Mutating a nanobody against a DksA/TraR zinc finger protein

The target was a zinc finger DksA/TraR C4-type domain-containing protein from a Gammaproteobacteria bacterium.

Target sequence: MEKLSNQQLAAIRKRLLQLEKNLSQQMEINRDAASIVALDQTSVGRVSRMGAIQQQSIALSTRRKTCLRLKRVQDALRALADNGYGFCEQCNELIAFERLLARPEANLCISCQNHADTKT

Starting nanobody, numbered sequentially: QVQLQESGGGLVQAGGSLRLSCAASGSISDAYRVGWYRQAPGKQREFVAISRGGTTNYAGSVKGRFTISRDNAKNTVYLQMNSLEPEDTAVYYCNVIVNYKSYWGQGTQVTVSA

Co-folded model of the target and the binder:
């Protein structure tokens, strides 16, 4: 199993930086949508209030998922900066480059990710 | 190149405590990640605890019972294991990631009797 080349690491870093930018923008949009829904509840009727509560719940769930992914992206960028990127946290094997290229924020190899998904 | 030597394993009764030590031959102050893994007979090696950037993470089965720490001046990583259960029986391996390289110790046996 070969270590990642400098060219491979550069490609991954570029993708991580773009992901960080996109997810940070999503966090700002999601925050605004959650606030707007909460403010409207006082000016509308009972049926509109139920819909607004459901919409706020969906926005909060989406925000949580985006926040978790952003944290993984930031962790991956720190790993690159600290010369430790690419190791599975569960089994400590090097994650295949093809997986990292597709999902550069991955902290688990495909085998360990599959085990974690089936245990949830 | 870093060499790791685990010690502190042994036989202990359920409910007991052990402290594992992992001495490194080189500086670990620049290590991206230090960690402990374990392998029970007939099973795959599994994550126990890691520390990176001041953040620790633990396997669910050991949370609240095990604590990872390190002493950079002594180049040593520790695992404090409390409230041991027979299911904790395994060979425990120290791991350090520095400069895109992963280093493993030879392991130390921990046996927890009922």
């Amino acid at each position: 199993m070969e270590k990642l080349s400098n060219q491979q690491l550069a490609a991954i870093r570029k993708r991580l930086l773009q992901l960080e930018k996109n997810l940070s923008q999503q966090m700002e949009i999601n925050r605004d949508a959650a606030s707007i829904v909460a403010l409207d509840q006082t000016s509308v009727g009972r049926v509109s209030r139920m819909g607004a509560i459901q919409q706020q719940s969906i926005a909060l769930s989406t925000r949580r998922k985006t926040c978790l992914r952003l944290k993984r992206v930031q962790d991956a960028l720190r790993a690159l900066a600290d010369n430790g990127y690419g190791f599975c946290e569960q089994c400590n094997e090097l994650i295949a480059f093809e997986r990292l290229l597709a999902r550069p924020e991955a902290n688990l190899c495909i085998s360990c990710q599959n085990h974690a998904d089936t245990k949830t | 190149q870093v060499q790791l030597q685990e010690s502190g394993g042994g036989l202990v009764q359920a409910g007991g405590s052990l402290r594992l030590s992992c001495a490194a031959s080189g500086s670990i102050s620049d290590a991206y990640r230090v960690g402990w893994y374990r392998q029970a007979p007939g099973k795959q090696r599994e994550f126990v605890a890691i520390s990176r950037g001041g953040t620790t993470n633990y396997a669910g089965s050991v949370k609240g019972r095990f604590t990872i720490s390190r002493d950079n001046a002594k180049n040593t990583v520790y695992l404090q294991m409390n409230s041991l259960e027979p299911e904790d029986t395994a060979v425990y391996y120290c791991n350090v990631i520095v400069n895109y390289k992963s280093y493993w110790g030879q392991g130390t046996q921990v046996t927890v009797s009922a």

All structures here were computed, and every verdict on binding is a prediction from a modeled interface, not a measurement.

Trial 1, Y32D+I97L, ranked far worse than the parent, the starting nanobody. In the parent, CDR1 residue Y32 lay against the target's A79, D82 and G84, while I97 in CDR3 rested on target F87. The variant had no reliable binding mode. Trading a ring for a negative charge beside target D82 may have been costly, though the leucine could also have contributed.

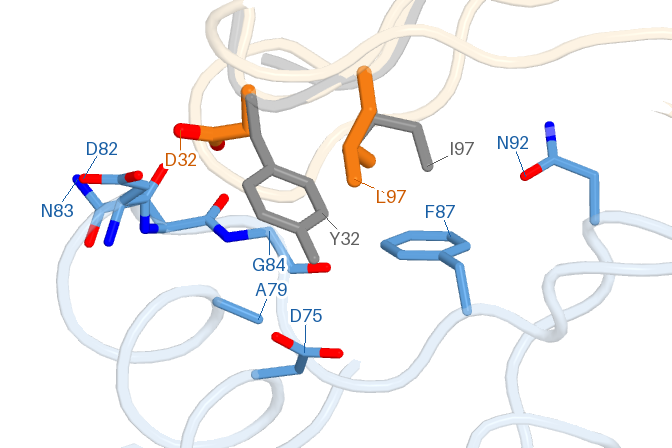
Y32D+I97L overlaid on the parent's pose near target D82 and F87, with old side chains gray, new ones orange and target residues blue. Only one of the repeated predictions is pictured each time, with dashes for its possible hydrogen bonds; some don't hold up in repeat predictions, and the text doesn't count them.

In trial 2, A31S+I97V was predicted to be neutral. CDR1 position 31, previously without a stable contact, hydrogen-bonded to target D82, and the smaller V97 reached both G84 and F87. Binder R33 and N99 gained hydrogen bonds, but Y32 lost some packing and R52 lost its salt bridge to target E89. Gains and losses apparently canceled, and the parent stayed.

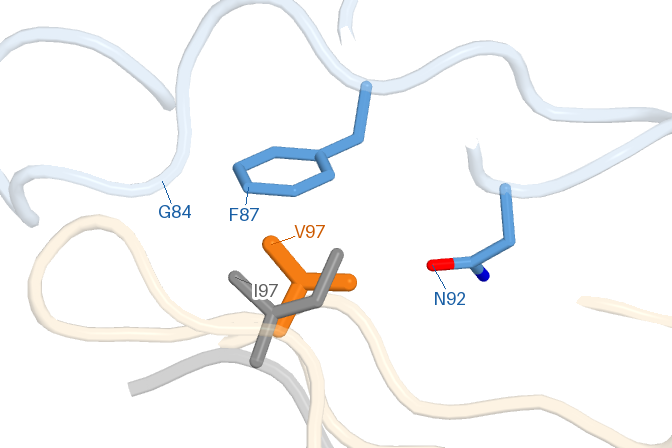
I97V beside target G84, F87 and N92.

Trial 3 paired Y32D+N99K and was inferior by the score. It again put aspartate in place of the ring beside target D82, while CDR3 residue N99 had only grazed target N83. The model found no dependable placement, but the recurrence of Y32D cast suspicion on that mutation.

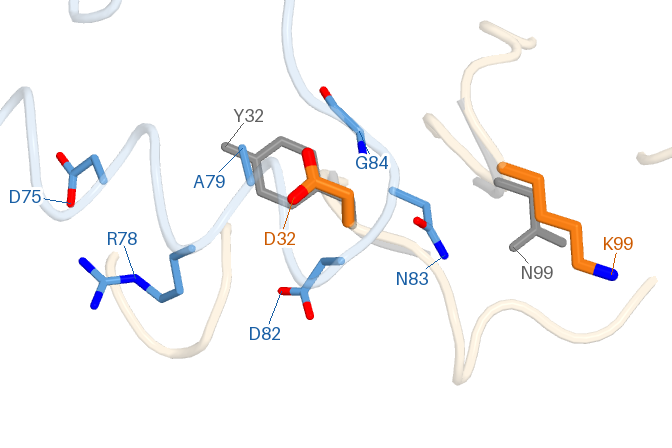
Y32D+N99K near target A79, D82 and N83.

I97V+Y100E, in trial 4, was predicted to diminish binding sharply and gave no trustworthy complex. Y100 in CDR3 had nestled against target L9, N83, G84 and Y85, hydrogen-bonded to the L80 backbone and paired its own backbone with N83. Since V97 had been tolerated in trial 2, the likelier cause was a charged glutamate in this partly hydrophobic site.

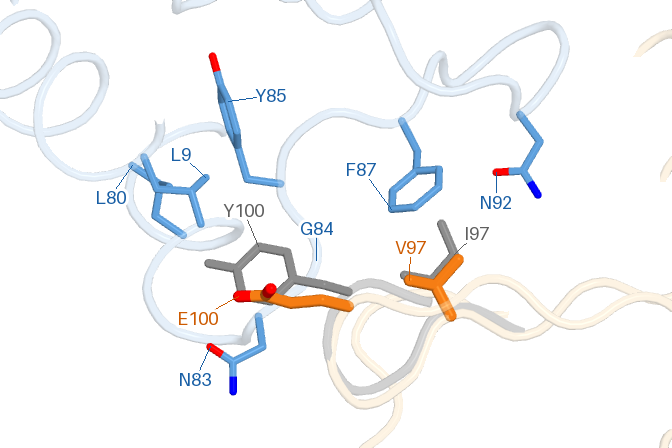
I97V+Y100E superimposed on the parent's pose near target L9, Y85 and F87.

Trial 5, Y32F+N99Y, ranked level with the parent, which was retained. F32 kept the contacts with target A79, D82 and G84, suggesting that the ring mattered more than the hydroxyl. Y99 leaned on target N83 more fully than asparagine had, with no net benefit.

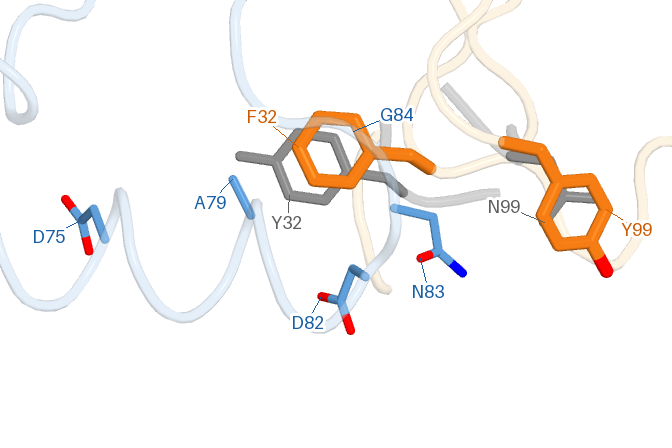
Y32F+N99Y alongside target A79, D82, N83 and G84.

For trial 6, Y100S+S102W was expected to hurt badly. Serine removed the ring at position 100, and tryptophan replaced a small CDR3 residue that had touched target F87 and hydrogen-bonded to N92. The binding mode became uncertain, perhaps through a cavity at one position, crowding at the other, or both.

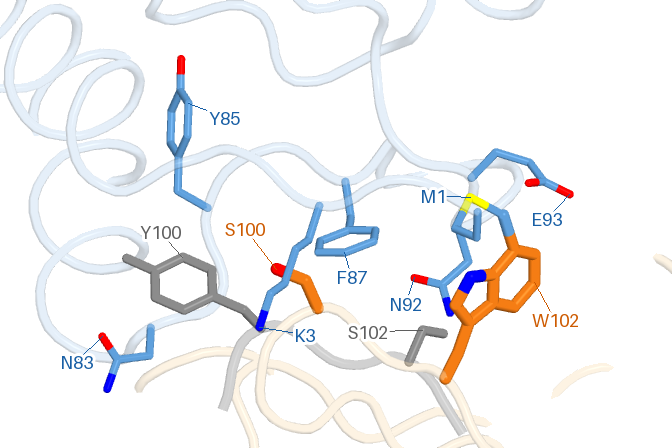
Y100S+S102W near target Y85, F87 and N92.

Y32Q+Y100Q made trial 7 far inferior by the score, with no convincing docked arrangement. Both tyrosines had packed around target G84. Glutamine can form hydrogen bonds but lacks a ring's broad face, so lost packing was a plausible cause.

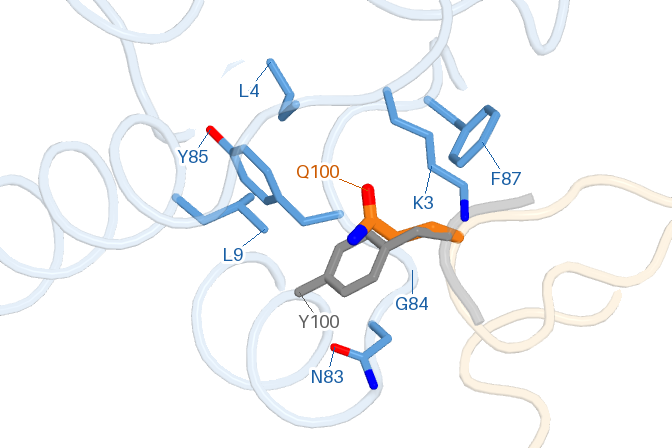
Y100Q near target L9, N83, G84 and Y85.

Trial 8, Y100D+S102E, was predicted to be strongly deleterious. Two carboxylates replaced residues that had met the target's L9, Y85 and F87. The model could not place the variant reliably, consistent with the cost of burying charge against nonpolar side chains.

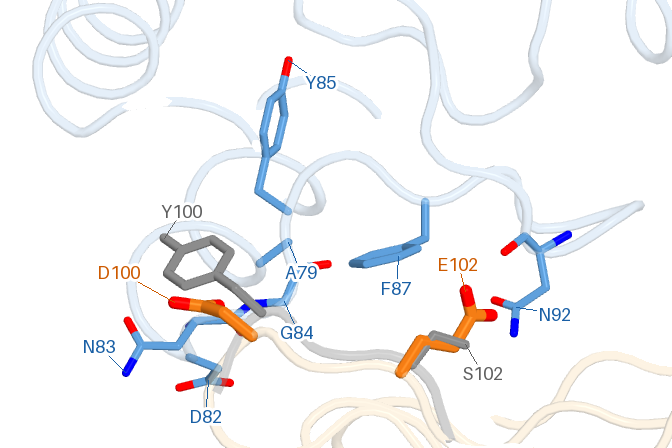
Y100D+S102E laid over the parent's pose near target Y85, F87 and N92.

In trial 9, I50R+I97P ranked worse and left the complex poorly defined. I50 in CDR2 had packed against target E89, and I97 against F87. Arginine might have paired with E89, but its bulk, or proline's constraint on the CDR3 backbone, may have outweighed any attraction.

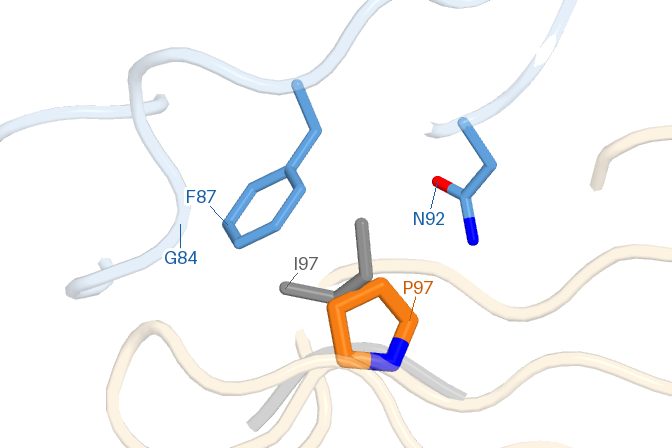
I97P overlaid on the parent's pose beside target G84, F87 and N92.

R33Q+I97Y, trial 10, was predicted to weaken binding greatly. R33 in CDR1 had hydrogen-bonded to target N92 and the C88 backbone. Glutamine may have been too short to reach both, and tyrosine too large for the space beside target F87. With no credible pose, neither idea could be checked.

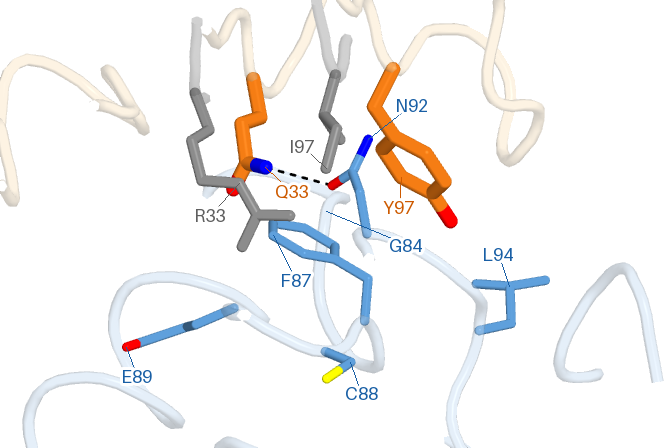
R33Q+I97Y near target F87, C88 and N92.

Trial 11, Y32R+S102N, ranked far below the parent and had no dependable binding mode. Arginine offered a charge complementary to target D82 but gave up the ring against A79 and G84. Asparagine enlarged the serine that had fitted beside target F87 and N92. Either change could have been responsible.

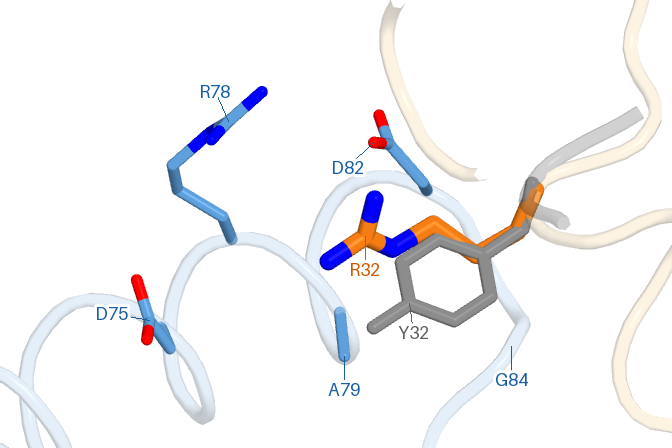
Y32R near target D75, A79, D82 and G84.

The CDR2 pair R52L+N57P was expected to hurt in trial 12. Leucine could not reproduce R52's salt bridge to target E89, and proline replaced a residue that had only brushed E89. The placement was uncertain. Because trial 2 had lost that bridge without a net penalty, backbone strain from proline was also a candidate.

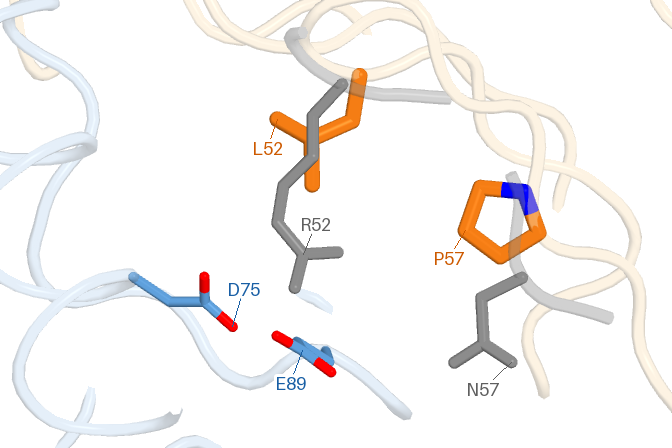
R52L+N57P with target D75 and E89.

Trial 13, V98I+Y100F, was predicted to boost binding and became the new parent. CDR3 position 98 still made only glancing contact with target N83. F100 gave up the hydrogen bond to the L80 backbone but packed against target L80 and K3, keeping the other contacts and the backbone pairing with N83. Binder I97 also reached target G84. A fully nonpolar ring may have suited the site better, although the two mutations were never separated.

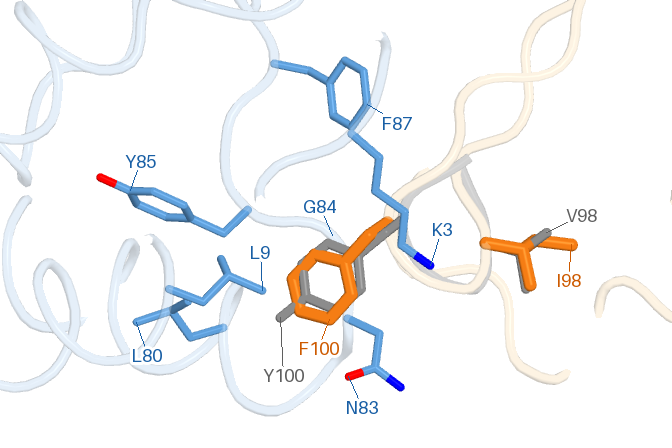
V98I+Y100F near target K3, L9, L80, N83 and Y85.

In trial 14, N99K+S102V was inferior to this new parent by the score. Position 99, formerly skimming target K3 and N83, formed a backbone hydrogen bond with N83. V102 kept target F87 and added M1, but lost serine's hydrogen bond to N92. That loss, or a lysine near target K3, might have contributed, but the contacts did not settle the cause.

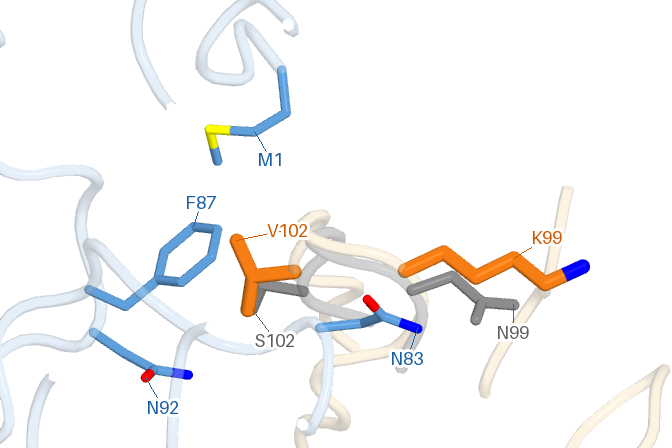
N99K+S102V beside target M1, N83, F87 and N92.

Trial 15, G54S+N95T, was predicted to be beneficial and took over as parent. CDR2 position 54 had no persistent target contact before or after, and T95 in CDR3 preserved asparagine's hydrogen bond to target N92. Framework residue Y37 gained packing on target Q90, and the N99 backbone bonded to target K3, while S102 lost its bond to N92. A subtle reseating may explain the gain, which also suggested that the S102 bond was dispensable.

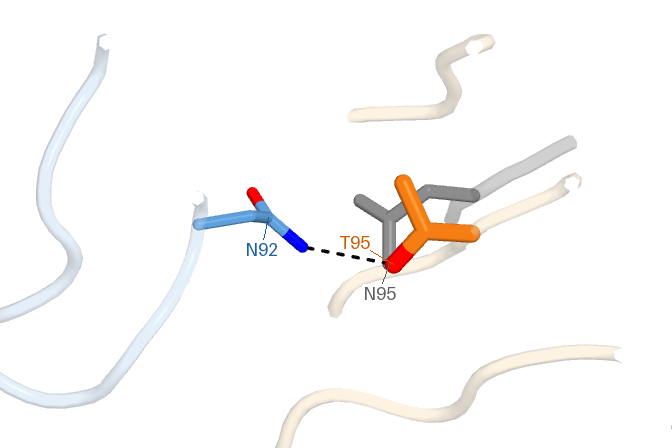
N95T next to target N92.

Y32S+F100W ranked far worse in trial 16. S32 touched only target D82, abandoning A79 and G84. W100 kept phenylalanine's contacts, added target G84 and Y85, and made another hydrogen bond to N83. Binder R33 gained contacts too, but Y37 lost target Q90, N99 lost K3 and S102 lost F87. The missing ring at 32, or displacement by the larger ring at 100, probably outweighed the additions.

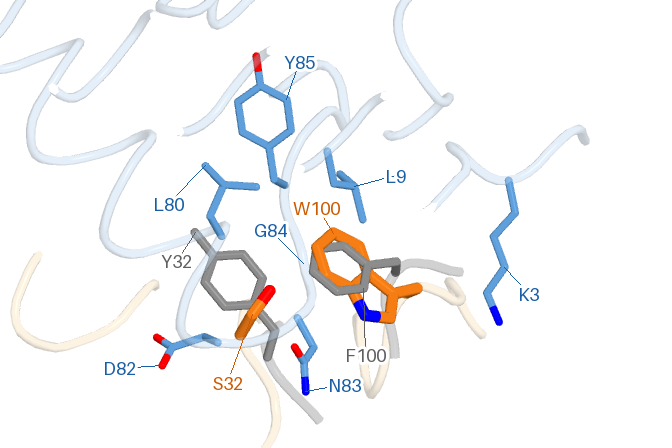
Y32S+F100W near target L9, L80, D82 and N83.

Trial 17, R33A+S102R, was predicted to be highly deleterious, and no reliable complex emerged. Alanine could not supply R33's hydrogen bonds to target C88 and N92, while a long, charged arginine replaced the serine against F87. Both changes plausibly disrupted the same target loop's contacts.

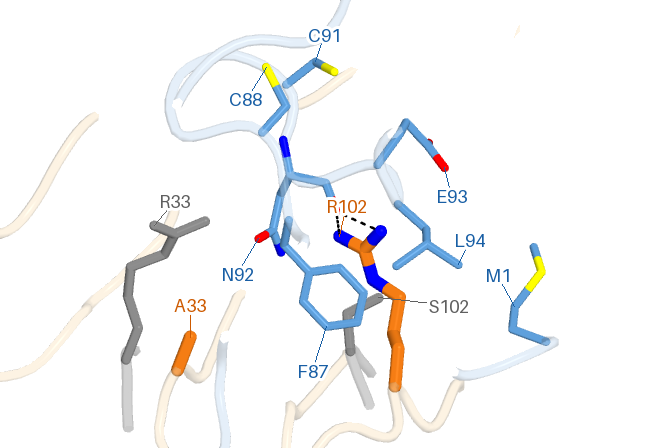
R33A+S102R near target F87, C88 and N92.

The best design was the trial 15 variant, carrying G54S+N95T+V98I+Y100F. It ranked far better than the starting nanobody, although confidence in its predicted interface was only moderate.

Final sequence: QVQLQESGGGLVQAGGSLRLSCAASGSISDAYRVGWYRQAPGKQREFVAISRGSTTNYAGSVKGRFTISRDNAKNTVYLQMNSLEPEDTAVYYCTVIINFKSYWGQGTQVTVSA

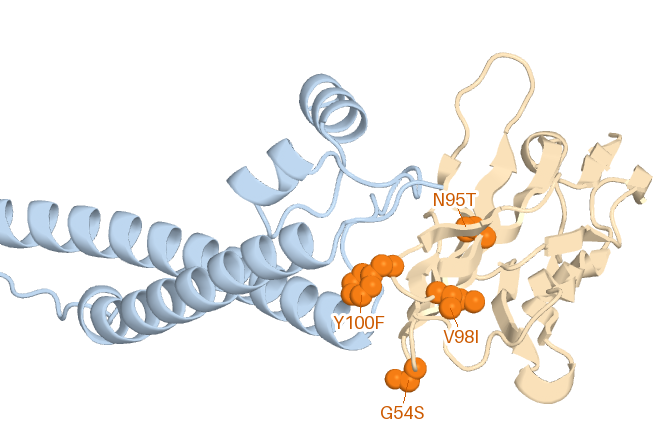
The final complex, with the target pale blue, the binder pale orange and side chains that differ from the start shown as orange spheres.

The predictions favored a binder with two aromatic anchors: phenylalanine at 100 against target K3, L9, L80 and N83, and tyrosine or phenylalanine at 32 across target A79, D82 and G84. Around target F87, they favored isoleucine or valine at binder position 97 and a small serine at 102. The target's C88 to N92 loop was served by hydrogen bonds from binder R33, Y37 and T95, with packing from framework residues Y37 and W104.

The predictions disfavored every variant with a nonaromatic residue at 32 or 100, a replacement for R33, or a larger residue at 102, as well as both proline variants and the one with tryptophan at 100. Since all mutations came in pairs, these preferences remain inferences. Extra contacts alone did not ensure a better rank, and the predicted gains came from conservative changes that preserved the anchors.